The target was an AsnC family transcriptional regulator from Halobacteria.

Target sequence: MQHGGSPNSSEIFRILADEYARKILVAADQGPMTAKALSEECDASLTTVYRRVSTLQDLELLEERNTVDSNGAHRSEFETALEGLHVDLTDGELSLTLETRDELADNFTSLWDDLRGDD

Starting binder sequence: SYLSPEAAREFIELAKEKVKKMESAEEGIMFIAKLEGIFLKMSPKDMIKYWPEVEAAAREAIEVVLAEMPSEEDRRELEGVVEHMREAMERAAQ

Modelled complex:
């Protein structure tokens, strides 16, 4: 569980204001979903889905899982990691606390592992 | 905070290699989305420095996507991603 003020607080508020980001988080909370399944469920283009998924992953609100389909090909599925959000305003200071299911080490390295195709 | 200069350089080299290996439209879309997210985390100085390489990689990926999955909506959105990054670089250059 993350605590205290996050340097990403402004970006978290910004992404949660986005309708498609919220739809994706809701849809992927029931279980892992492919980008294509999210596109269909959220009535959004794959481009829209991937732009929101990229931001949500950066903020650790969504996590990626690699699976193998029935043809043996690798595919990525996404599952919501966000469990709760608490906002406190105390003594003129606003603080944001995220409750998430997973804590990852280096998000930049993880994102690049996907782009490099390492498994 | 901004990506360090070392991380930005490493990102660019990895992006140039990845774009040459992409095999599907979906990989191309994901690549462009991640490229945008990482580019916008670069310092203003690094945005200006790396913009030519970022633009080239993004446009190469767009060609892969549209060759395999032509869609006017996807074309407009992917070109919009490139424009969004260019506008960020232009603001950094001011």
């Amino acid at each position: 569980m993350q605590h205290g003020g996050s340097p990403n607080s402004s970006e978290i508020f910004r992404i949660l204001a986005d309708e498609y980001a919220r739809k994706i988080l809701v849809a992927a909370d029931q279980g892992p979903m492919t980008a294509k399944a999210l596109s269909e469920e959220c009535d959004a283009s794959l481009t829209t889905v991937y732009r929101r998924v990229s931001t949500l992953q950066d903020l650790e609100l969504l996590e990626e899982r690699n699976t193998v389909d029935s043809n043996g090909a690798h595919r990525s599925e996404f599952e919501t990691a966000l469990e709760g959000l608490h906002v406190d305003l105390t003594d003129g200071e606003l603080s944001l606390t995220l409750e998430t299911r997973d804590e990852l080490a280096d998000n930049f390295t993880s994102l690049w592992d996907d782009l490099r195709g390492d498994d | 905070s901004y990506l360090s200069p070392e991380a930005a350089r490493e990102f660019i080299e990895l992006a140039k290699e990845k774009v040459k290996k992409m095999e599907s439209a979906e990989e191309g879309i994901m690549f462009i989305a991640k490229l945008e997210g990482i580019f916008l985390k670069m310092s203003p100085k690094d945005m200006i420095k790396y913009w030519p390489e970022v633009e080239a990689a993004a446009r190469e990926a767009i060609e892969v996507v549209l060759a395999e999955m032509p869609s006017e909506e996807d074309r407009r959105e992917l070109e919009g991603v490139v424009e969004h990054m260019r506008e960020a670089m232009e603001r950094a250059a001011q």

All structures and binding outcomes here came from computation, not experimental measurement.

## Candidate 1: positions 26 and 77

The starting binder, the first reference, received two mutations: glutamate 26 to isoleucine and glutamate 77 to serine. Glu26 had packed against and hydrogen-bonded to target Tyr50, while Glu77 had hydrogen-bonded to target Ser45 and Thr48 and touched Thr47. The predicted result was a large loss of binding. No reliable pose emerged. Lost hydrogen bonds were a plausible cause, but neither mutation could be blamed alone.

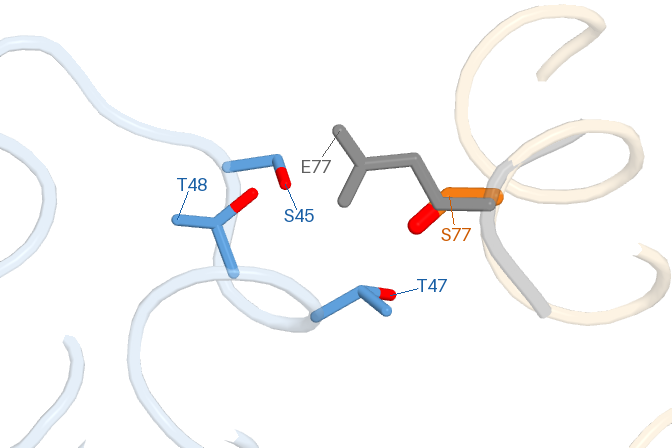
Glutamate 77 to serine, overlaid on the reference pose, with the old side chain gray, the new one orange, and target Ser45, Thr47 and Thr48 blue. The close-ups each come from a single predicted structure, whose polar contacts are dashed; the text counts only contacts that most of the models share.

## Candidate 2: position 78

Mutating leucine 78 to phenylalanine enlarged a helix 4 residue that rested on target Thr47. This variant was predicted to perform far worse than the reference. It could not be placed with confidence, perhaps because a rigid ring fitted poorly where leucine had sat.

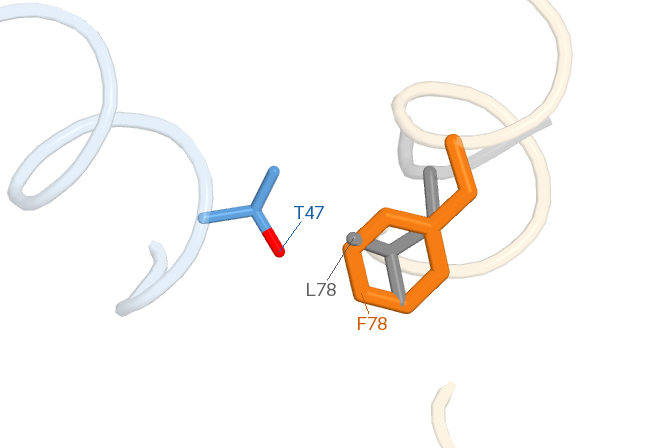
Leucine 78 to phenylalanine, beside target Thr47.

## Candidate 3: positions 11 and 76

This candidate combined phenylalanine 11 to leucine with arginine 76 to glutamate. Phe11, in helix 1, had touched target Trp112, while Arg76, in helix 4, had no steady target contact. Predicted affinity was about maintained, and the reference stayed. Leu11 still met Trp112 and Glu76 found no partner, suggesting that the tryptophan did not require an aromatic neighbor at binder position 11.

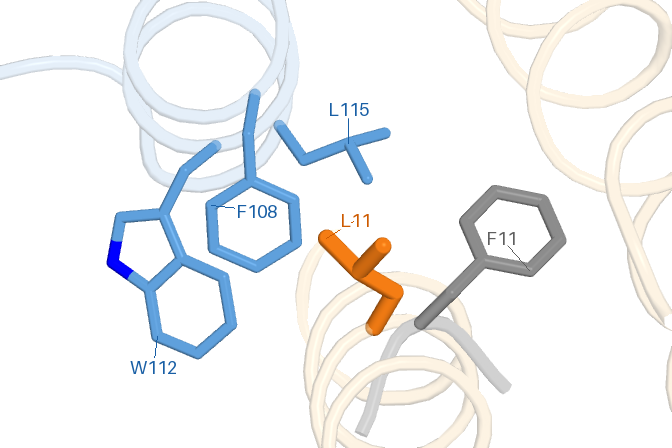
Phenylalanine 11 to leucine, with target Phe108, Trp112 and Leu115.

## Candidate 4: position 36

The mutation was glutamate 36 to tyrosine, at a helix 2 site that formed a salt bridge with target Arg51. The computed result was a large loss of binding. No dependable pose remained, probably because a bulky, neutral ring could not replace the charge pairing.

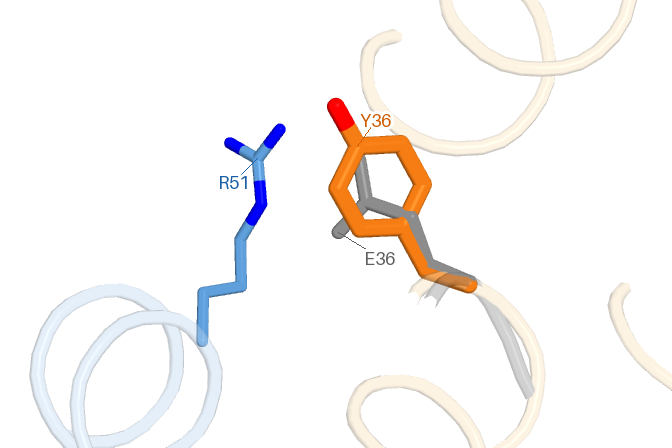
Glutamate 36 to tyrosine, overlaid on the reference pose near target Arg51.

## Candidate 5: position 78

Leucine 78 to lysine put a charge on a binder residue that packed against target Thr47. In the prediction, this variant fared far worse than the reference. Its placement was uncertain, and the cost of partly burying a charge offered a likely explanation.

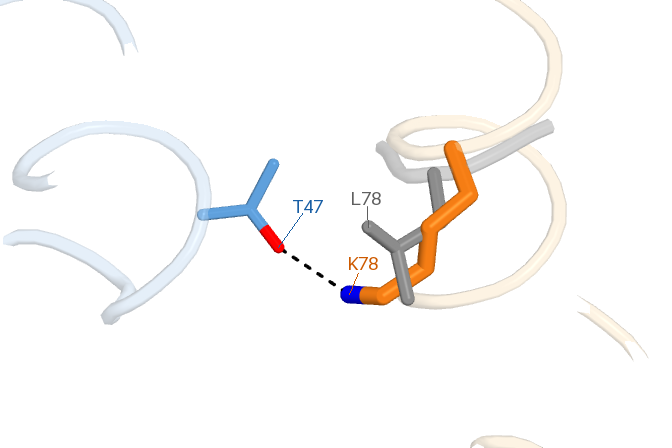
Leucine 78 to lysine, beside target Thr47.

## Candidate 6: position 14

Next came leucine 14 to tyrosine in helix 1, where the leucine had touched target Trp112 and Arg116. Predicted affinity held about level, and the mutation was not kept. Tyr14 packed against target Leu115 and Arg116 and hydrogen-bonded to the backbone of both and of Gly117. These gains may have merely offset the lost Trp112 contact.

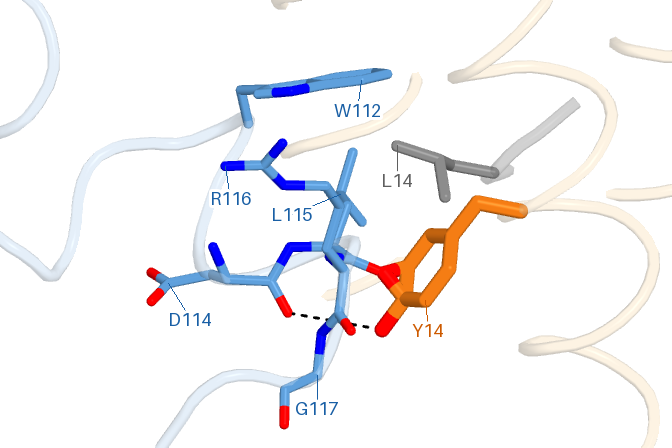
Leucine 14 to tyrosine, with target Trp112, Leu115, Arg116 and Gly117.

## Candidate 7: position 77

Glutamate 77 to phenylalanine replaced the helix 4 residue that engaged target Ser45, Thr47 and Thr48. The expected consequence was a steep loss of binding. There was no trustworthy pose. A phenyl ring lacks oxygens to accept hydrogen bonds from the target's hydroxyls, which probably mattered.

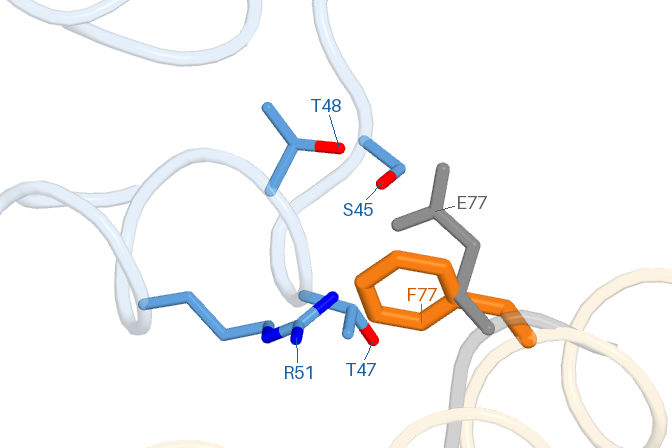
Glutamate 77 to phenylalanine, overlaid on the reference pose near target Ser45, Thr47, Thr48 and Arg51.

## Candidate 8: positions 11 and 14

Phenylalanine 11 to alanine was paired with leucine 14 to arginine. Both old residues had touched target Trp112, and Leu14 had also reached target Arg116. The variant performed better in the prediction and became the reference.

The Ala11 backbone hydrogen-bonded to Trp112 and Arg14 lay against that ring, although binder Lys34 lost contact with target Leu111. The smaller alanine may have let the tryptophan approach the helix, but neither mutation was tested alone.

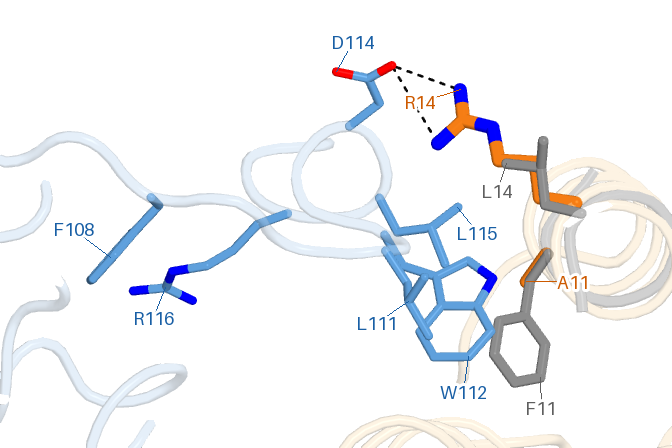
Leucine 14 to arginine and phenylalanine 11 to alanine, with target Leu111, Trp112, Leu115 and Arg116.

## Candidate 9: position 77

Glutamate 77 to tyrosine was tried on the new reference, where Glu77 hydrogen-bonded to target Ser45 and touched Thr47. Computed affinity worsened sharply. No credible pose was found, suggesting that a hydroxyl on a large ring was no substitute for the carboxylate.

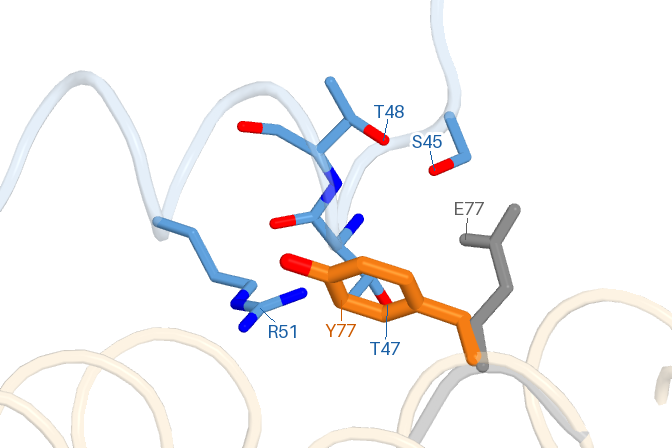
Glutamate 77 to tyrosine, overlaid on the reference pose near target Ser45, Thr47, Thr48 and Arg51.

## Candidate 10: position 57

Alanine 57 to leucine altered a helix 3 position without steady target contact. The result was essentially no change in predicted binding, and the reference stood. Leu57 also made no lasting contact, presumably because it lay away from the interface.

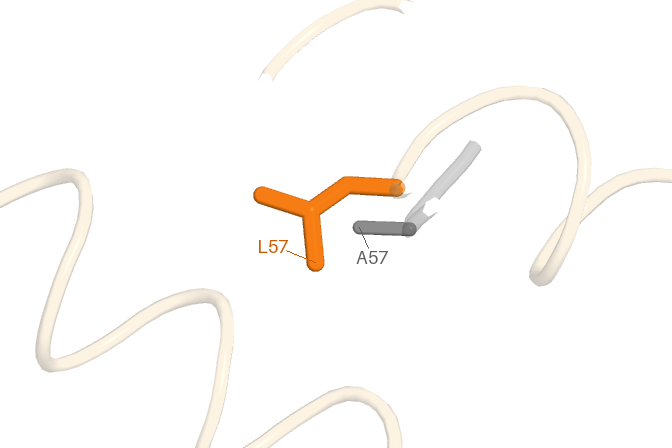
Alanine 57 to leucine, with no target residue near enough to draw.

## Candidate 11: position 26

Glutamate 26 to aspartate shortened a helix 2 residue that, in this reference, only packed against target Tyr50. The variant was predicted to outperform the reference and replaced it. Asp26 both touched Tyr50 and hydrogen-bonded to it, while binder Lys41 lost its salt bridge with target Asp58. The shorter side chain may have held its carboxylate in a better place for the tyrosine hydroxyl.

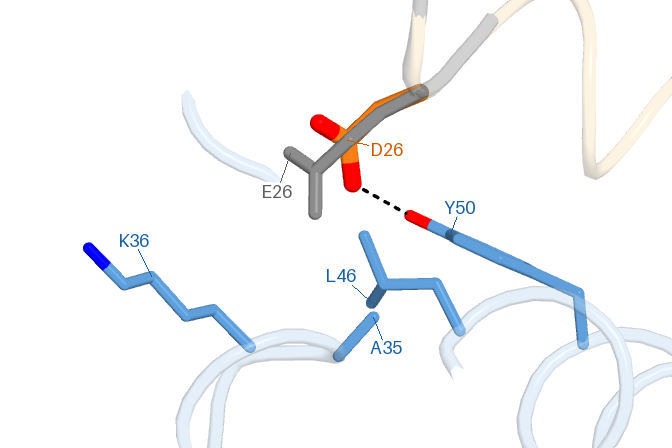
Glutamate 26 to aspartate, with target Ala35, Lys36, Leu46 and Tyr50.

## Candidate 12: position 29

The mutation was isoleucine 29 to phenylalanine, in helix 2, where isoleucine had contacted target Leu46 and Tyr50. Predicted affinity improved, and this candidate became the reference. Phe29 kept both contacts and added target Thr47, so the broader ring probably covered this patch more fully.

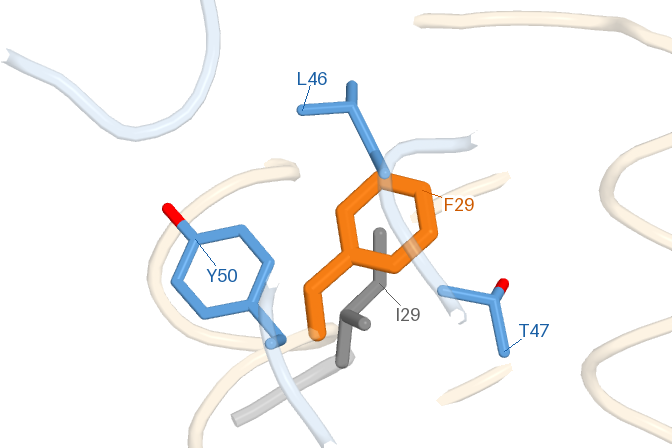
Isoleucine 29 to phenylalanine, with target Leu46, Thr47 and Tyr50.

## Candidate 13: position 38

Isoleucine 38 to glycine removed a helix 2 side chain that lay against target Leu111 and Trp112. The modelled result was little change in binding, and the mutation was not kept. Gly38 made no steady contact, the pose shifted, and binder Ala11, Arg14 and Ala15 lost interactions with Trp112. The contacts did not explain why this cost so little.

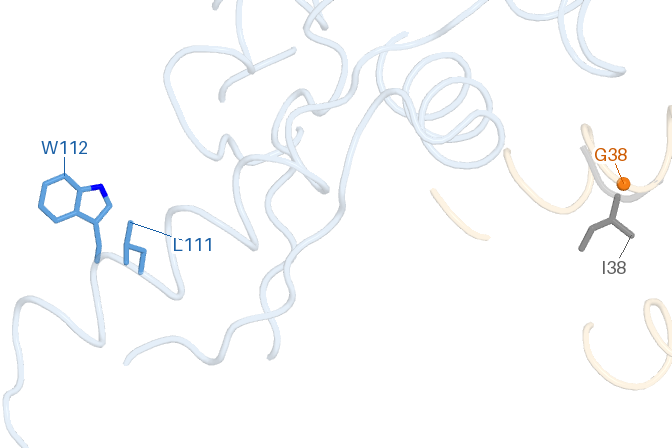
Isoleucine 38 to glycine, with target Leu111 and Trp112.

## Candidate 14: positions 33 and 73

Alanine 33 to leucine came with glutamate 73 to glutamine. Ala33, in helix 2, had sat against target Tyr50 and Arg51, while Glu73, in helix 4, had no steady target contact. The variant was predicted to perform far worse than the reference.

Leu33 kept alanine's partners, Gln73 touched target Ser45, and binder Asp26 gained a hydrogen bond to the backbone of target Ser76. However, binder Met30 lost target Phe78, and binder Lys34 lost target Ser54 and Gln57. Leucine's bulk may have disturbed the seating of helix 2, though the two mutations were never separated.

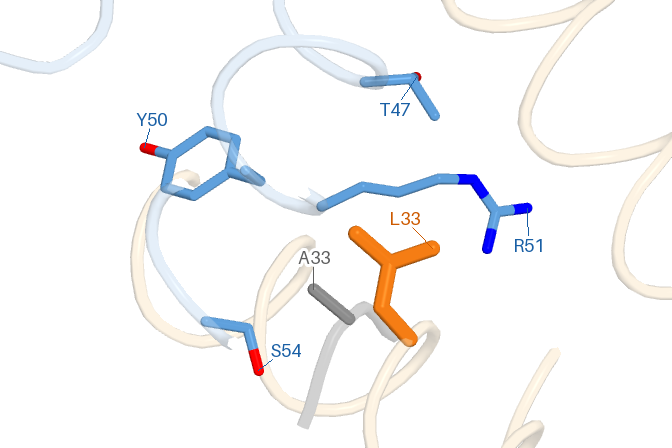
Alanine 33 to leucine, with target Thr47, Tyr50, Arg51 and Ser54.

## Candidate 15: positions 34 and 77

This candidate carried lysine 34 to glutamate and glutamate 77 to tryptophan. From helix 2, Lys34 had formed a salt bridge with target Asp58, hydrogen-bonded to Gln57 and touched Ser54, Asp114 and Leu115. Binder Glu77 had engaged target Ser45 and Thr47. Predicted affinity fell steeply. No reliable pose emerged, and charge repulsion at position 34, bulk at position 77, or both could have been responsible.

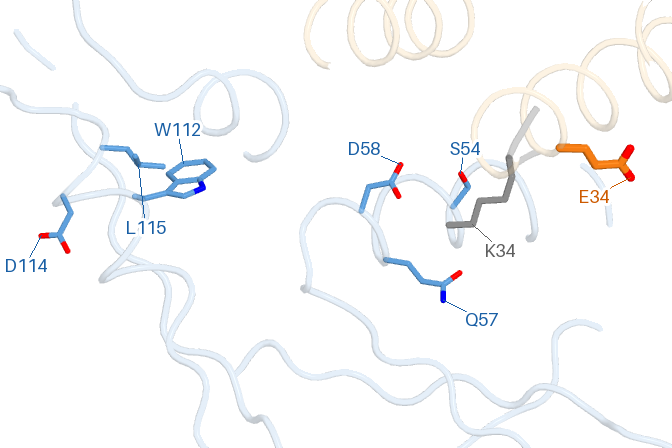
Lysine 34 to glutamate, with target Ser54, Gln57, Asp58, Asp114 and Leu115.

## Candidate 16: position 77

Glutamate 77 to aspartate shortened the binder acid that hydrogen-bonded to target Ser45 and touched Thr47. The result was about the same predicted binding, and the reference stayed. Asp77 preserved both contacts, although the pose moved and binder Ala11, Arg14 and Ala15 lost interactions with target Trp112. Keeping the carboxylate probably explained why this replacement was tolerated.

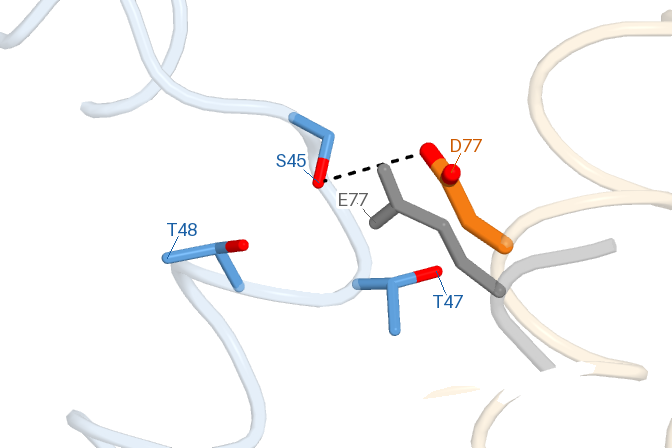
Glutamate 77 to aspartate, with target Ser45, Thr47 and Thr48.

## Candidate 17: position 78

Leucine 78 to phenylalanine was tried on the current reference, where leucine still rested on target Thr47. The variant performed worse in the prediction and was dropped. Phe78 only grazed Thr47, and binder Ile38 lost contact with target Leu111, again suggesting a poorly fitting ring.

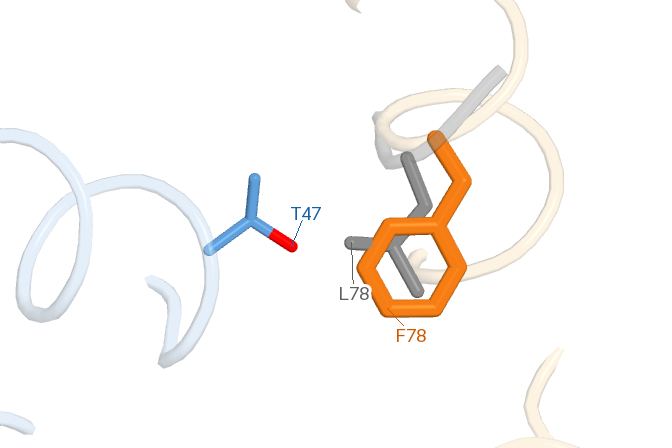
Leucine 78 to phenylalanine, next to target Thr47.

## The best design and what the predictions favored

Candidate 12 was the best overall, with a confidently modelled interface and far better predicted binding than the start. It carried phenylalanine 11 to alanine, leucine 14 to arginine, glutamate 26 to aspartate and isoleucine 29 to phenylalanine.

Final binder sequence: SYLSPEAAREAIERAKEKVKKMESADEGFMFIAKLEGIFLKMSPKDMIKYWPEVEAAAREAIEVVLAEMPSEEDRRELEGVVEHMREAMERAAQ

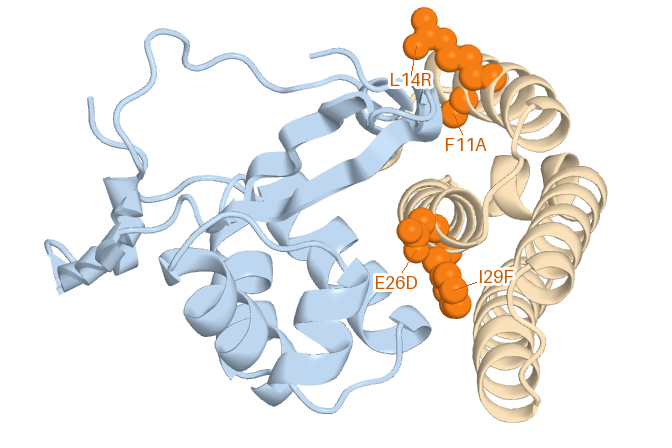
The final complex, with the target pale blue, the binder pale orange and side chains that differ from the start as orange spheres.

The predictions favored an interface carried by binder helices 2 and 4. On helix 2, this meant a short acid at position 26 for target Tyr50, an aromatic ring at 29 over target Leu46, Thr47 and Tyr50, and an acid at 36 for target Arg51. Alanine at 33 and lysine at 34 also seemed worth keeping, though each was changed only alongside another mutation. On helix 4, the preference was for a carboxylate at 77 facing target Ser45, and leucine at 78 against target Thr47.

The binder surface around target Trp112 was more forgiving. Ala11 with Arg14 did best as a pair, but other mutations at positions 11, 14 and 38 made little difference. The predictions argued most clearly against aromatic residues at binder position 77, phenylalanine or lysine at 78, and tyrosine at 36. More tentatively, they disfavored added bulk at 33 and charge reversal at 34.